Side-chain changes in a minibinder for an Acinetobacter protein domain

The target was a gamma-butyrobetaine hydroxylase-like N-terminal domain-containing protein from Acinetobacter. Its site comprised a short helix with alanine, phenylalanine and basic side chains, a neighbouring hydrophobic patch, and the chain's N-terminus.

Target sequence: MQAVKPELKVDVQSQAIDFIWPDYQARFSYQRLREICPCAFCRSKRIKNIALTHDQHVFVTELNHQGYGIQICFSDGHDKGIFPWEYLKNIP

Starting binder, 91 residues: GYEDIMKELKEVGERLVKETMKEFHGLTIEEIEKVKKHIENEYAEDILAVYKDELKELSEEEQKKLKKALKEVIKETAEEMAKALKAEAAN

A model of the two together, with the target as the first chain:
Amino acid sequence: MQAVKPELKVDVQSQAIDFIWPDYQARFSYQRLREICPCAFCRSKRIKNIALTHDQHVFVTELNHQGYGIQICFSDGHDKGIFPWEYLKNIP
Amino acid sequence: GYEDIMKELKEVGERLVKETMKEFHGLTIEEIEKVKKHIENEYAEDILAVYKDELKELSEEEQKKLKKALKEVIKETAEEMAKALKAEAAN
């Protein structure tokens, strides 16, 4: 069984992205996406119990599809986050 | 010290790969291989960047040994997890 890719709707005014699967929908603010970034650097900082420091007003600057997920680049210059579709579907 | 940092990096590397790869259920075998290659190629440097201050206190030889050991743990863990994911994809 292959993962189903969601439809994305970017809401610039609300600074959020809707991820829409046939049977599920999730909405993440830009700030929330930055907080949950699953890249090795961000996960390593969380494992080491270092507080992640980033601007309160980060914006998404790029969305680059990667097949199994999406690369999300942020205004603070952070571009290492590739978000798997299943990660986004299962994160609260 | 060197031995403490080595132990911690190995634990972080193993944990990070396991946590990351658990999120890839539902991928094709080709997609699993792509993710595995990305992890093997990129993860050590990203983890080491978090430990740069600790690494600065070590010799260049010690840093090389840590990096090599971390890459080995990442590769071994990614291979194990990819094998499990491929078995699930085949079912």

All structures were computed, and each swap's effect was inferred from the modelled interface rather than measured.

The first mutant was Gly26Lys + Val50Glu + Asn91Gly. Binder Gly26 had a backbone hydrogen bond with target Ala3, Val50 lay against target Phe41, Ser44 and Lys45, and Asn91 had no lasting contact. For predicted binding, the combination was highly detrimental. No reliable complex emerged. A charge beside Phe41 or loss of the flexible loop glycine could have been responsible.

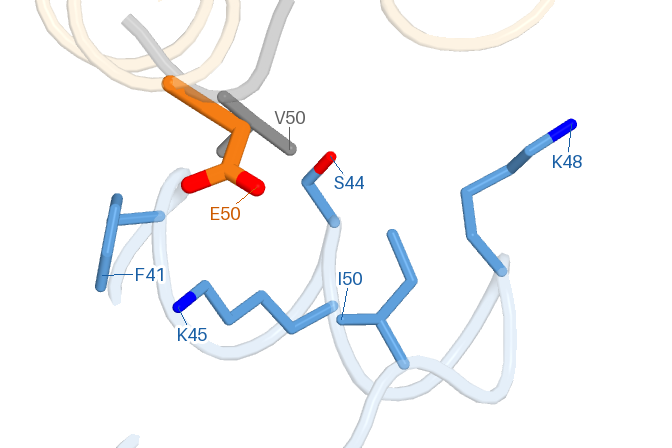
Val50Glu near target Phe41, Ser44 and Lys45, with the old side chain gray, the new one orange and target residues blue. Throughout, dashed lines are the polar contacts of just the one model drawn; the text goes by what most predictions agree on, which may be fewer bonds.

Phe24Trp + Glu31Gln + Val50Phe changed the same valine, a phenylalanine resting on target Tyr68 and Pro84, and a glutamate grazing target Gly67 and Tyr68. Once these were introduced, the design became a much weaker binder in the prediction. Its placement was uncertain, perhaps because one of the enlarged side chains did not fit.

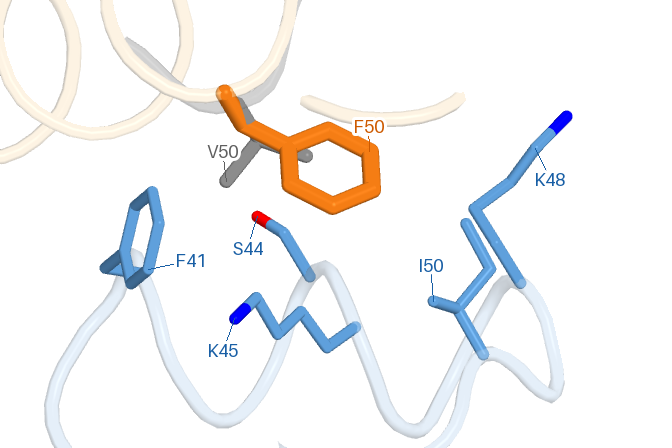
Val50Phe beside target Phe41, Ser44, Lys45 and Lys48.

In Glu23Tyr + Glu31Phe + Val50Gln, positions 31 and 50 changed again, along with a glutamate that paired with target Arg43 and touched target Tyr87. Predicted binding fell far below the starting design's, again without a dependable pose. Replacing Val50 was the common thread, although it never changed alone.

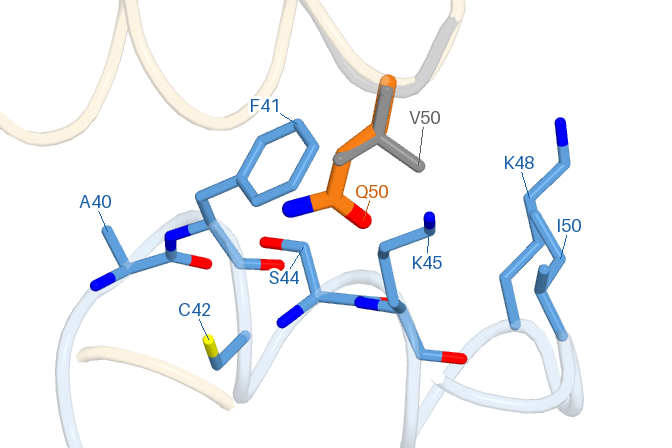
Val50Gln, laid onto the earlier design's pose, near target Phe41, Ser44 and Lys45.

Leu16Ile + Phe24Tyr altered a first-helix leucine lying on target Ala40, Arg43 and Ser44, and the ring on target Tyr68 and Pro84. This mutant was predicted to bind much more strongly and became the best design so far. Ile16 kept the leucine's partners and added target Ile47, while Tyr24 kept the ring's contacts. Binder Glu23 lost its salt bridge to target Arg43. Broader hydrophobic packing may have helped, but neither swap was tested separately.

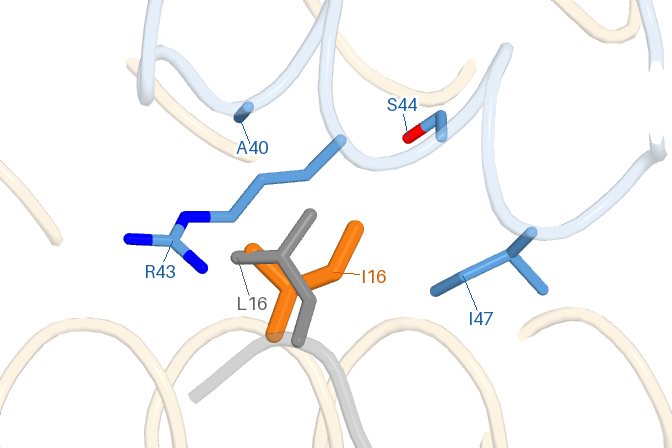
Leu16Ile among target Ala40, Arg43, Ser44 and Ile47.

Asp46Val replaced a second-helix aspartate that touched target Ala40 and Phe41 and formed a salt bridge with target Lys80. For modelled binding, the swap was detrimental. Valine retained Ala40 and Phe41 but lost Lys80, and binder Ala49 came off target Phe41. A short nonpolar side chain apparently could not engage the lysine.

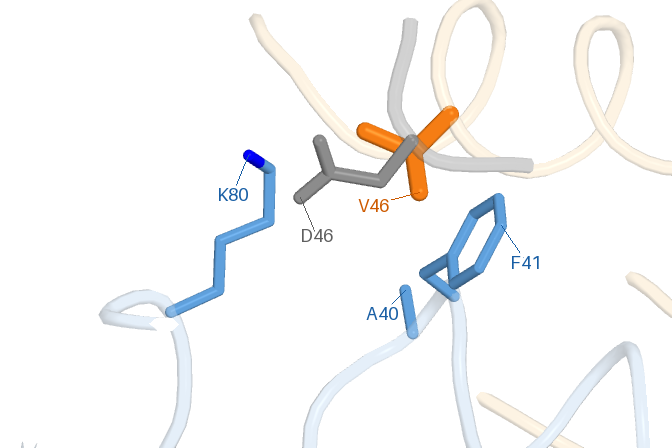
Asp46Val with target Ala40, Phe41 and Lys80.

Leu27Val + Asp46Glu + Ala84Glu changed that aspartate, a loop leucine on target Tyr68, and a third-helix alanine outside the interface. With these swaps, the design became a tighter binder in the model, and all were kept. Glu46 still touched target Lys80, without the salt bridge, and hydrogen-bonded to the backbone of target Ala40 and Phe41. Val27 only brushed target Tyr68, and Glu84 made no lasting contact. The longer acid's reach to the backbone was a plausible, unisolated cause.

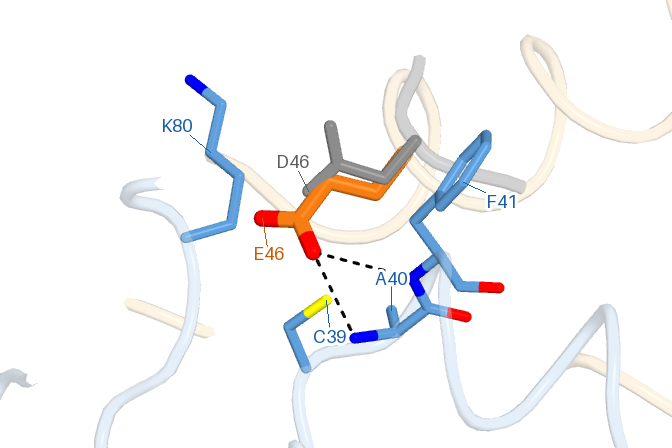
Asp46Glu with target Cys39, Ala40, Phe41 and Lys80.

Glu8Met + Glu46Ala replaced that new glutamate and another that skimmed target Lys48. Predicted binding went down against the best design so far. Met8 found no steady partner, and Ala46 touched target Ala40 and Phe41 but lacked the hydrogen bonds and the Lys80 contact. Binder His38 left target Ile82, although Val50 gained a backbone hydrogen bond to target Lys48. As with valine, position 46 was probably too short.

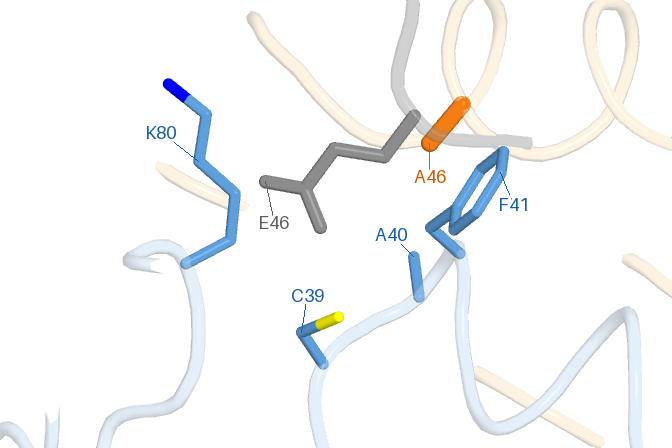
Glu46Ala with target Cys39, Ala40, Phe41 and Lys80.

Arg15Lys + Ile16Val + Tyr24Arg changed an arginine on target Ile47, the isoleucine spanning the target helix, and the ring on target Tyr68 and Pro84. This mutant was a far weaker predicted binder than the best design so far. Lys15 and Arg24 kept their partners, but Val16 lost target Ser44 and Ile47. Contacts shifted elsewhere: Glu23 regained its bridge to target Arg43, while Glu46 lost its hydrogen bond to target Phe41. Less hydrophobic bulk at 16, loss of the ring at 24, or both could explain the drop.

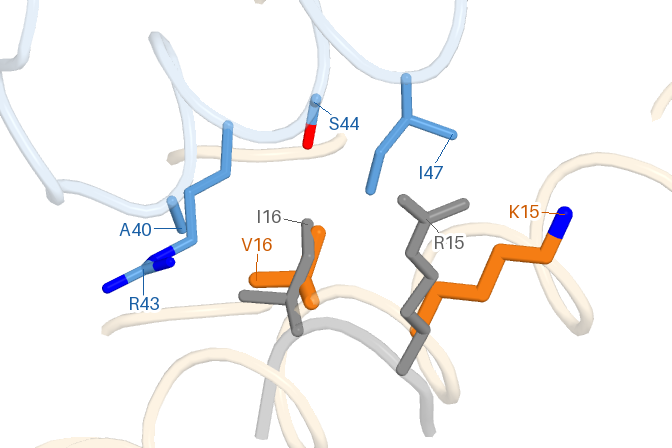
Ile16Val and Arg15Lys with target Ala40, Arg43, Ser44 and Ile47.

Ile32Ala shortened a second-helix residue that had no lasting target contact. For predicted binding, it was beneficial, and it was carried forward. Ala32 stayed off the target too, but binder Glu31 gained a salt bridge with target Lys5, and binder Ile47 met target Ala40. The effect seemed indirect, perhaps through a change in how the helix settled.

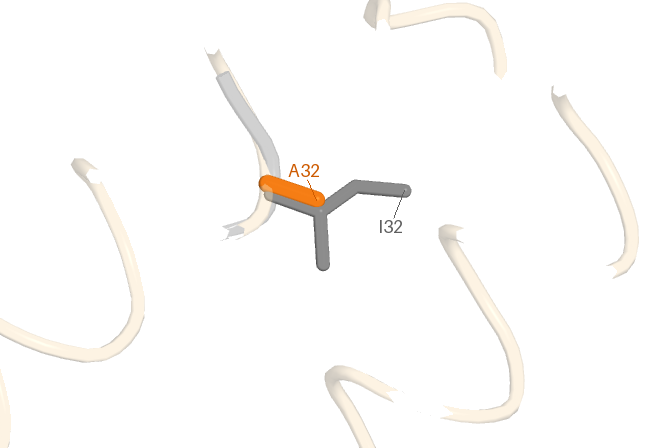
Ile32Ala, with no target residue close enough to draw.

Lys7Ala + Glu72Lys changed residues in the first and third helices, both outside the interface. Once they were introduced, the design was predicted to bind neither more tightly nor more weakly, and they were not kept. Neither new side chain engaged the target, which probably explained the indifference.

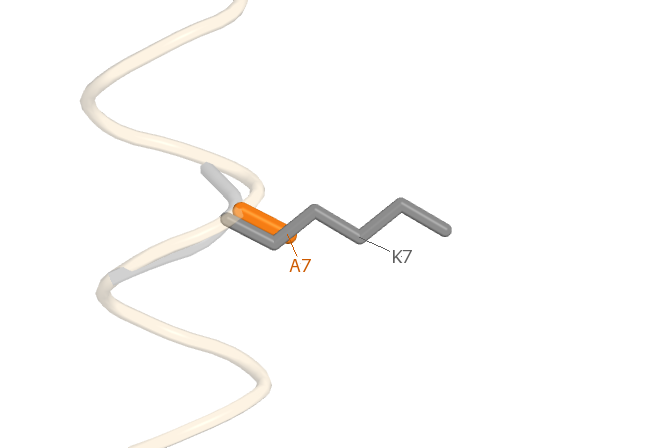
Lys7Ala, with no target residue within drawing range.

Ile16Met + Glu19Asp replaced the isoleucine on the target helix and a glutamate then salt-bridged to target Arg43. Computed binding dropped relative to the best design so far. Met16 missed target Ile47, Asp19 only grazed target Arg43, and binder Ile47 left target Ala40. Methionine may have fitted less snugly, and aspartate was probably too short to hold the bridge.

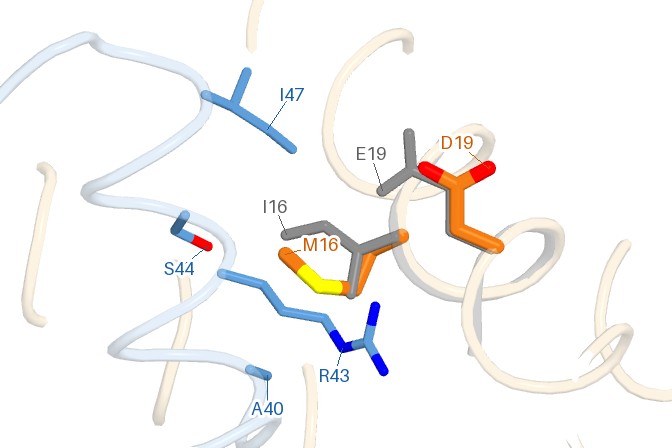
Ile16Met and Glu19Asp with target Ala40, Arg43, Ser44 and Ile47.

Glu8Lys + Glu31Asp changed the glutamate skimming target Lys48 and the one that paired with target Lys5 and touched target Tyr68. This mutant was about level with the best design so far in predicted binding, and was set aside. Lys8 brushed target Ile47, and Asp31 kept Tyr68 without the salt bridge. Binder Ile47 left target Ala40, while Val50 gained a backbone hydrogen bond to target Lys48. The Lys5 bridge looked dispensable.

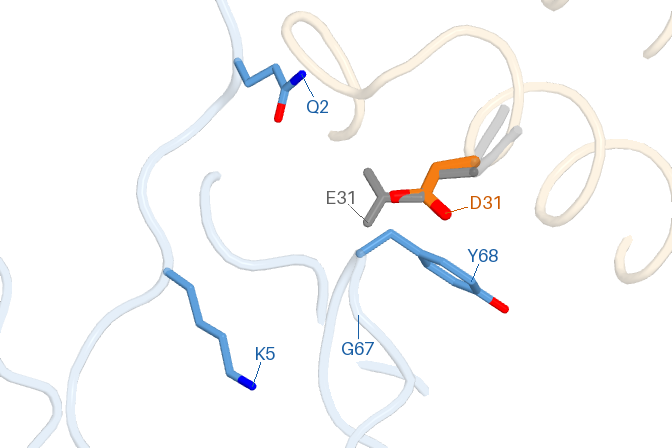
Glu31Asp near target Gln2, Lys5, Gly67 and Tyr68.

Arg15Lys + Val35Ile + Tyr43Trp altered residues resting on target Ile47, Tyr68 and Ala40, respectively. For expected binding, the set was detrimental. Each replacement kept its partner, but the salt bridge to target Arg43 passed from binder Glu19 to Glu23, which lost a hydrogen bond to the backbone of target Tyr87. These contacts did not single out a cause.

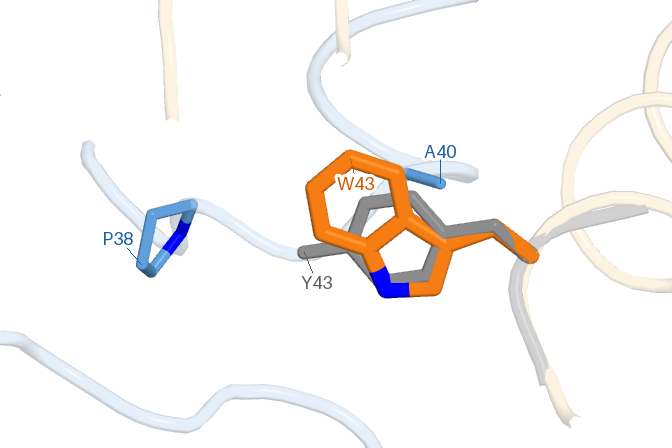
Tyr43Trp beside target Pro38 and Ala40.

Glu31Gln + Val35Ile changed two residues on target Tyr68, the first also paired with target Lys5. With both in place, the modelled binder was neither tighter nor weaker, and neither was retained. Both still touched Tyr68, while the Lys5 bridge and binder Glu23's hydrogen bond to target Tyr87 disappeared. Those bonds thus seemed minor, and the preceding mutant's decline more likely came from Arg15Lys or Tyr43Trp.

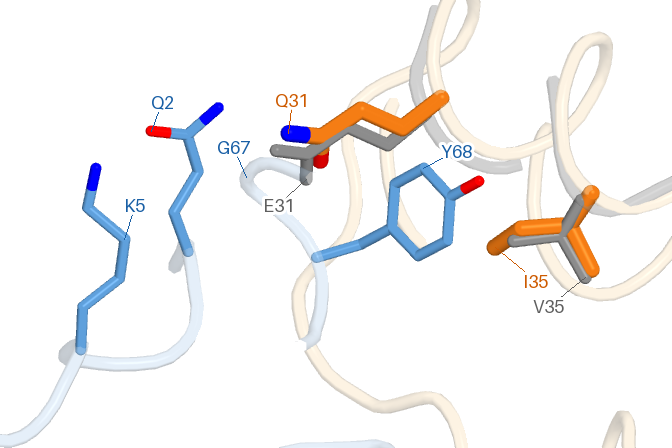
Glu31Gln and Val35Ile near target Gln2, Lys5, Gly67 and Tyr68.

Thr20Tyr + Glu46Tyr + Val50Gln replaced a threonine hydrogen-bonded to target Arg43, the glutamate bonded to the target backbone, and the valine on target Phe41, Ser44 and Lys45. Predicted binding sank far below that of the best design so far. No trustworthy pose was obtained. All three side chains grew, so crowding was plausible.

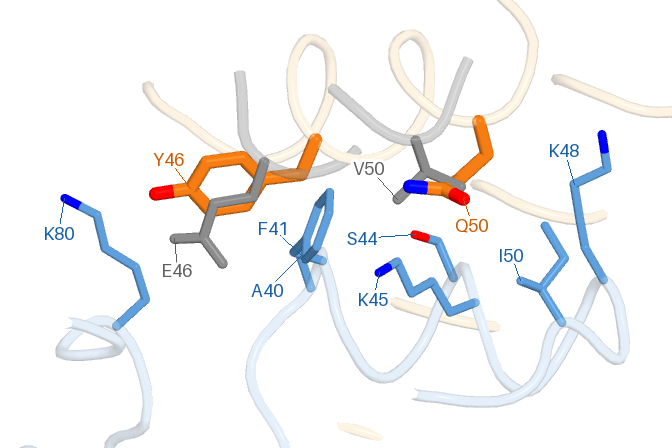
Val50Gln and Glu46Tyr near target Ala40, Phe41, Ser44, Lys45 and Lys80.

Glu46Leu + Val50Ala changed the same two residues flanking target Phe41. This mutant was essentially no different from the best design so far in predicted binding, and was not adopted. Leu46 lost the hydrogen bonds but touched target Ala40, Phe41 and Lys80. Ala50 kept target Phe41 and Lys45, lost Ser44, and made a backbone hydrogen bond to target Lys48. Binder Ile47 left target Ala40. Unless the swaps offset each other, reach mattered more than charge at 46, and a smaller residue was acceptable at 50.

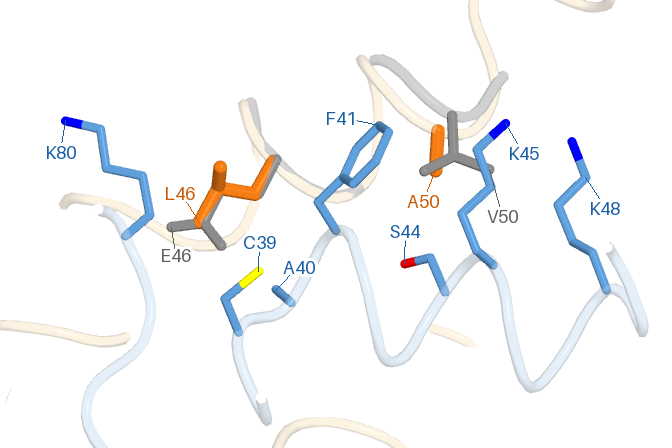
Val50Ala and Glu46Leu near target Ala40, Phe41, Lys45, Lys48 and Lys80.

The best design overall carried Leu16Ile + Phe24Tyr + Leu27Val + Ile32Ala + Asp46Glu + Ala84Glu. It had a confidently modelled interface and was predicted to bind far better than the start.

Final sequence: GYEDIMKELKEVGERIVKETMKEYHGVTIEEAEKVKKHIENEYAEEILAVYKDELKELSEEEQKKLKKALKEVIKETAEEMAKELKAEAAN

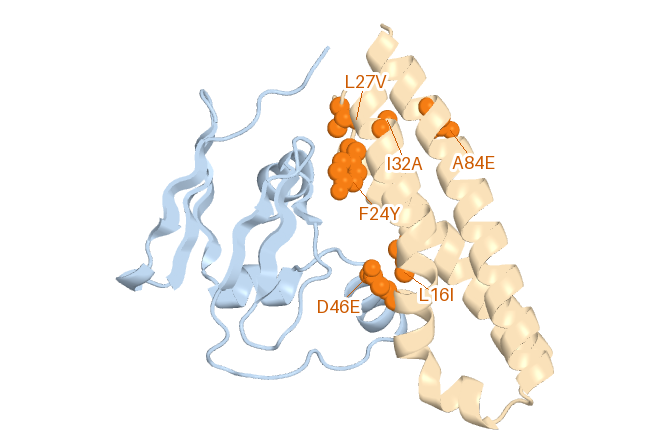
The final complex, with the target pale blue, the binder pale orange and side chains that differ from the start as orange spheres.

The predictions favored close packing along the target helix from Ala40 to Lys48, though most evidence came from combined swaps. On the binder's first helix, they favored isoleucine at 16 reaching target Ile47, Glu19 and Thr20 meeting target Arg43, and tyrosine at 24 on target Tyr68 and Pro84. On the second, they favored alanine at 32, a residue at 46 that engaged target Lys80 (glutamate, or possibly leucine), and a small nonpolar residue at 50 against target Phe41. Position 31 tolerated aspartate or glutamine. The changes to avoid were those found in weaker predicted binders, chiefly glutamate, glutamine or phenylalanine at 50, valine, alanine or tyrosine at 46, valine or methionine at 16, and tryptophan or arginine at 24, with lysine at 15 and tryptophan at 43 also suspect.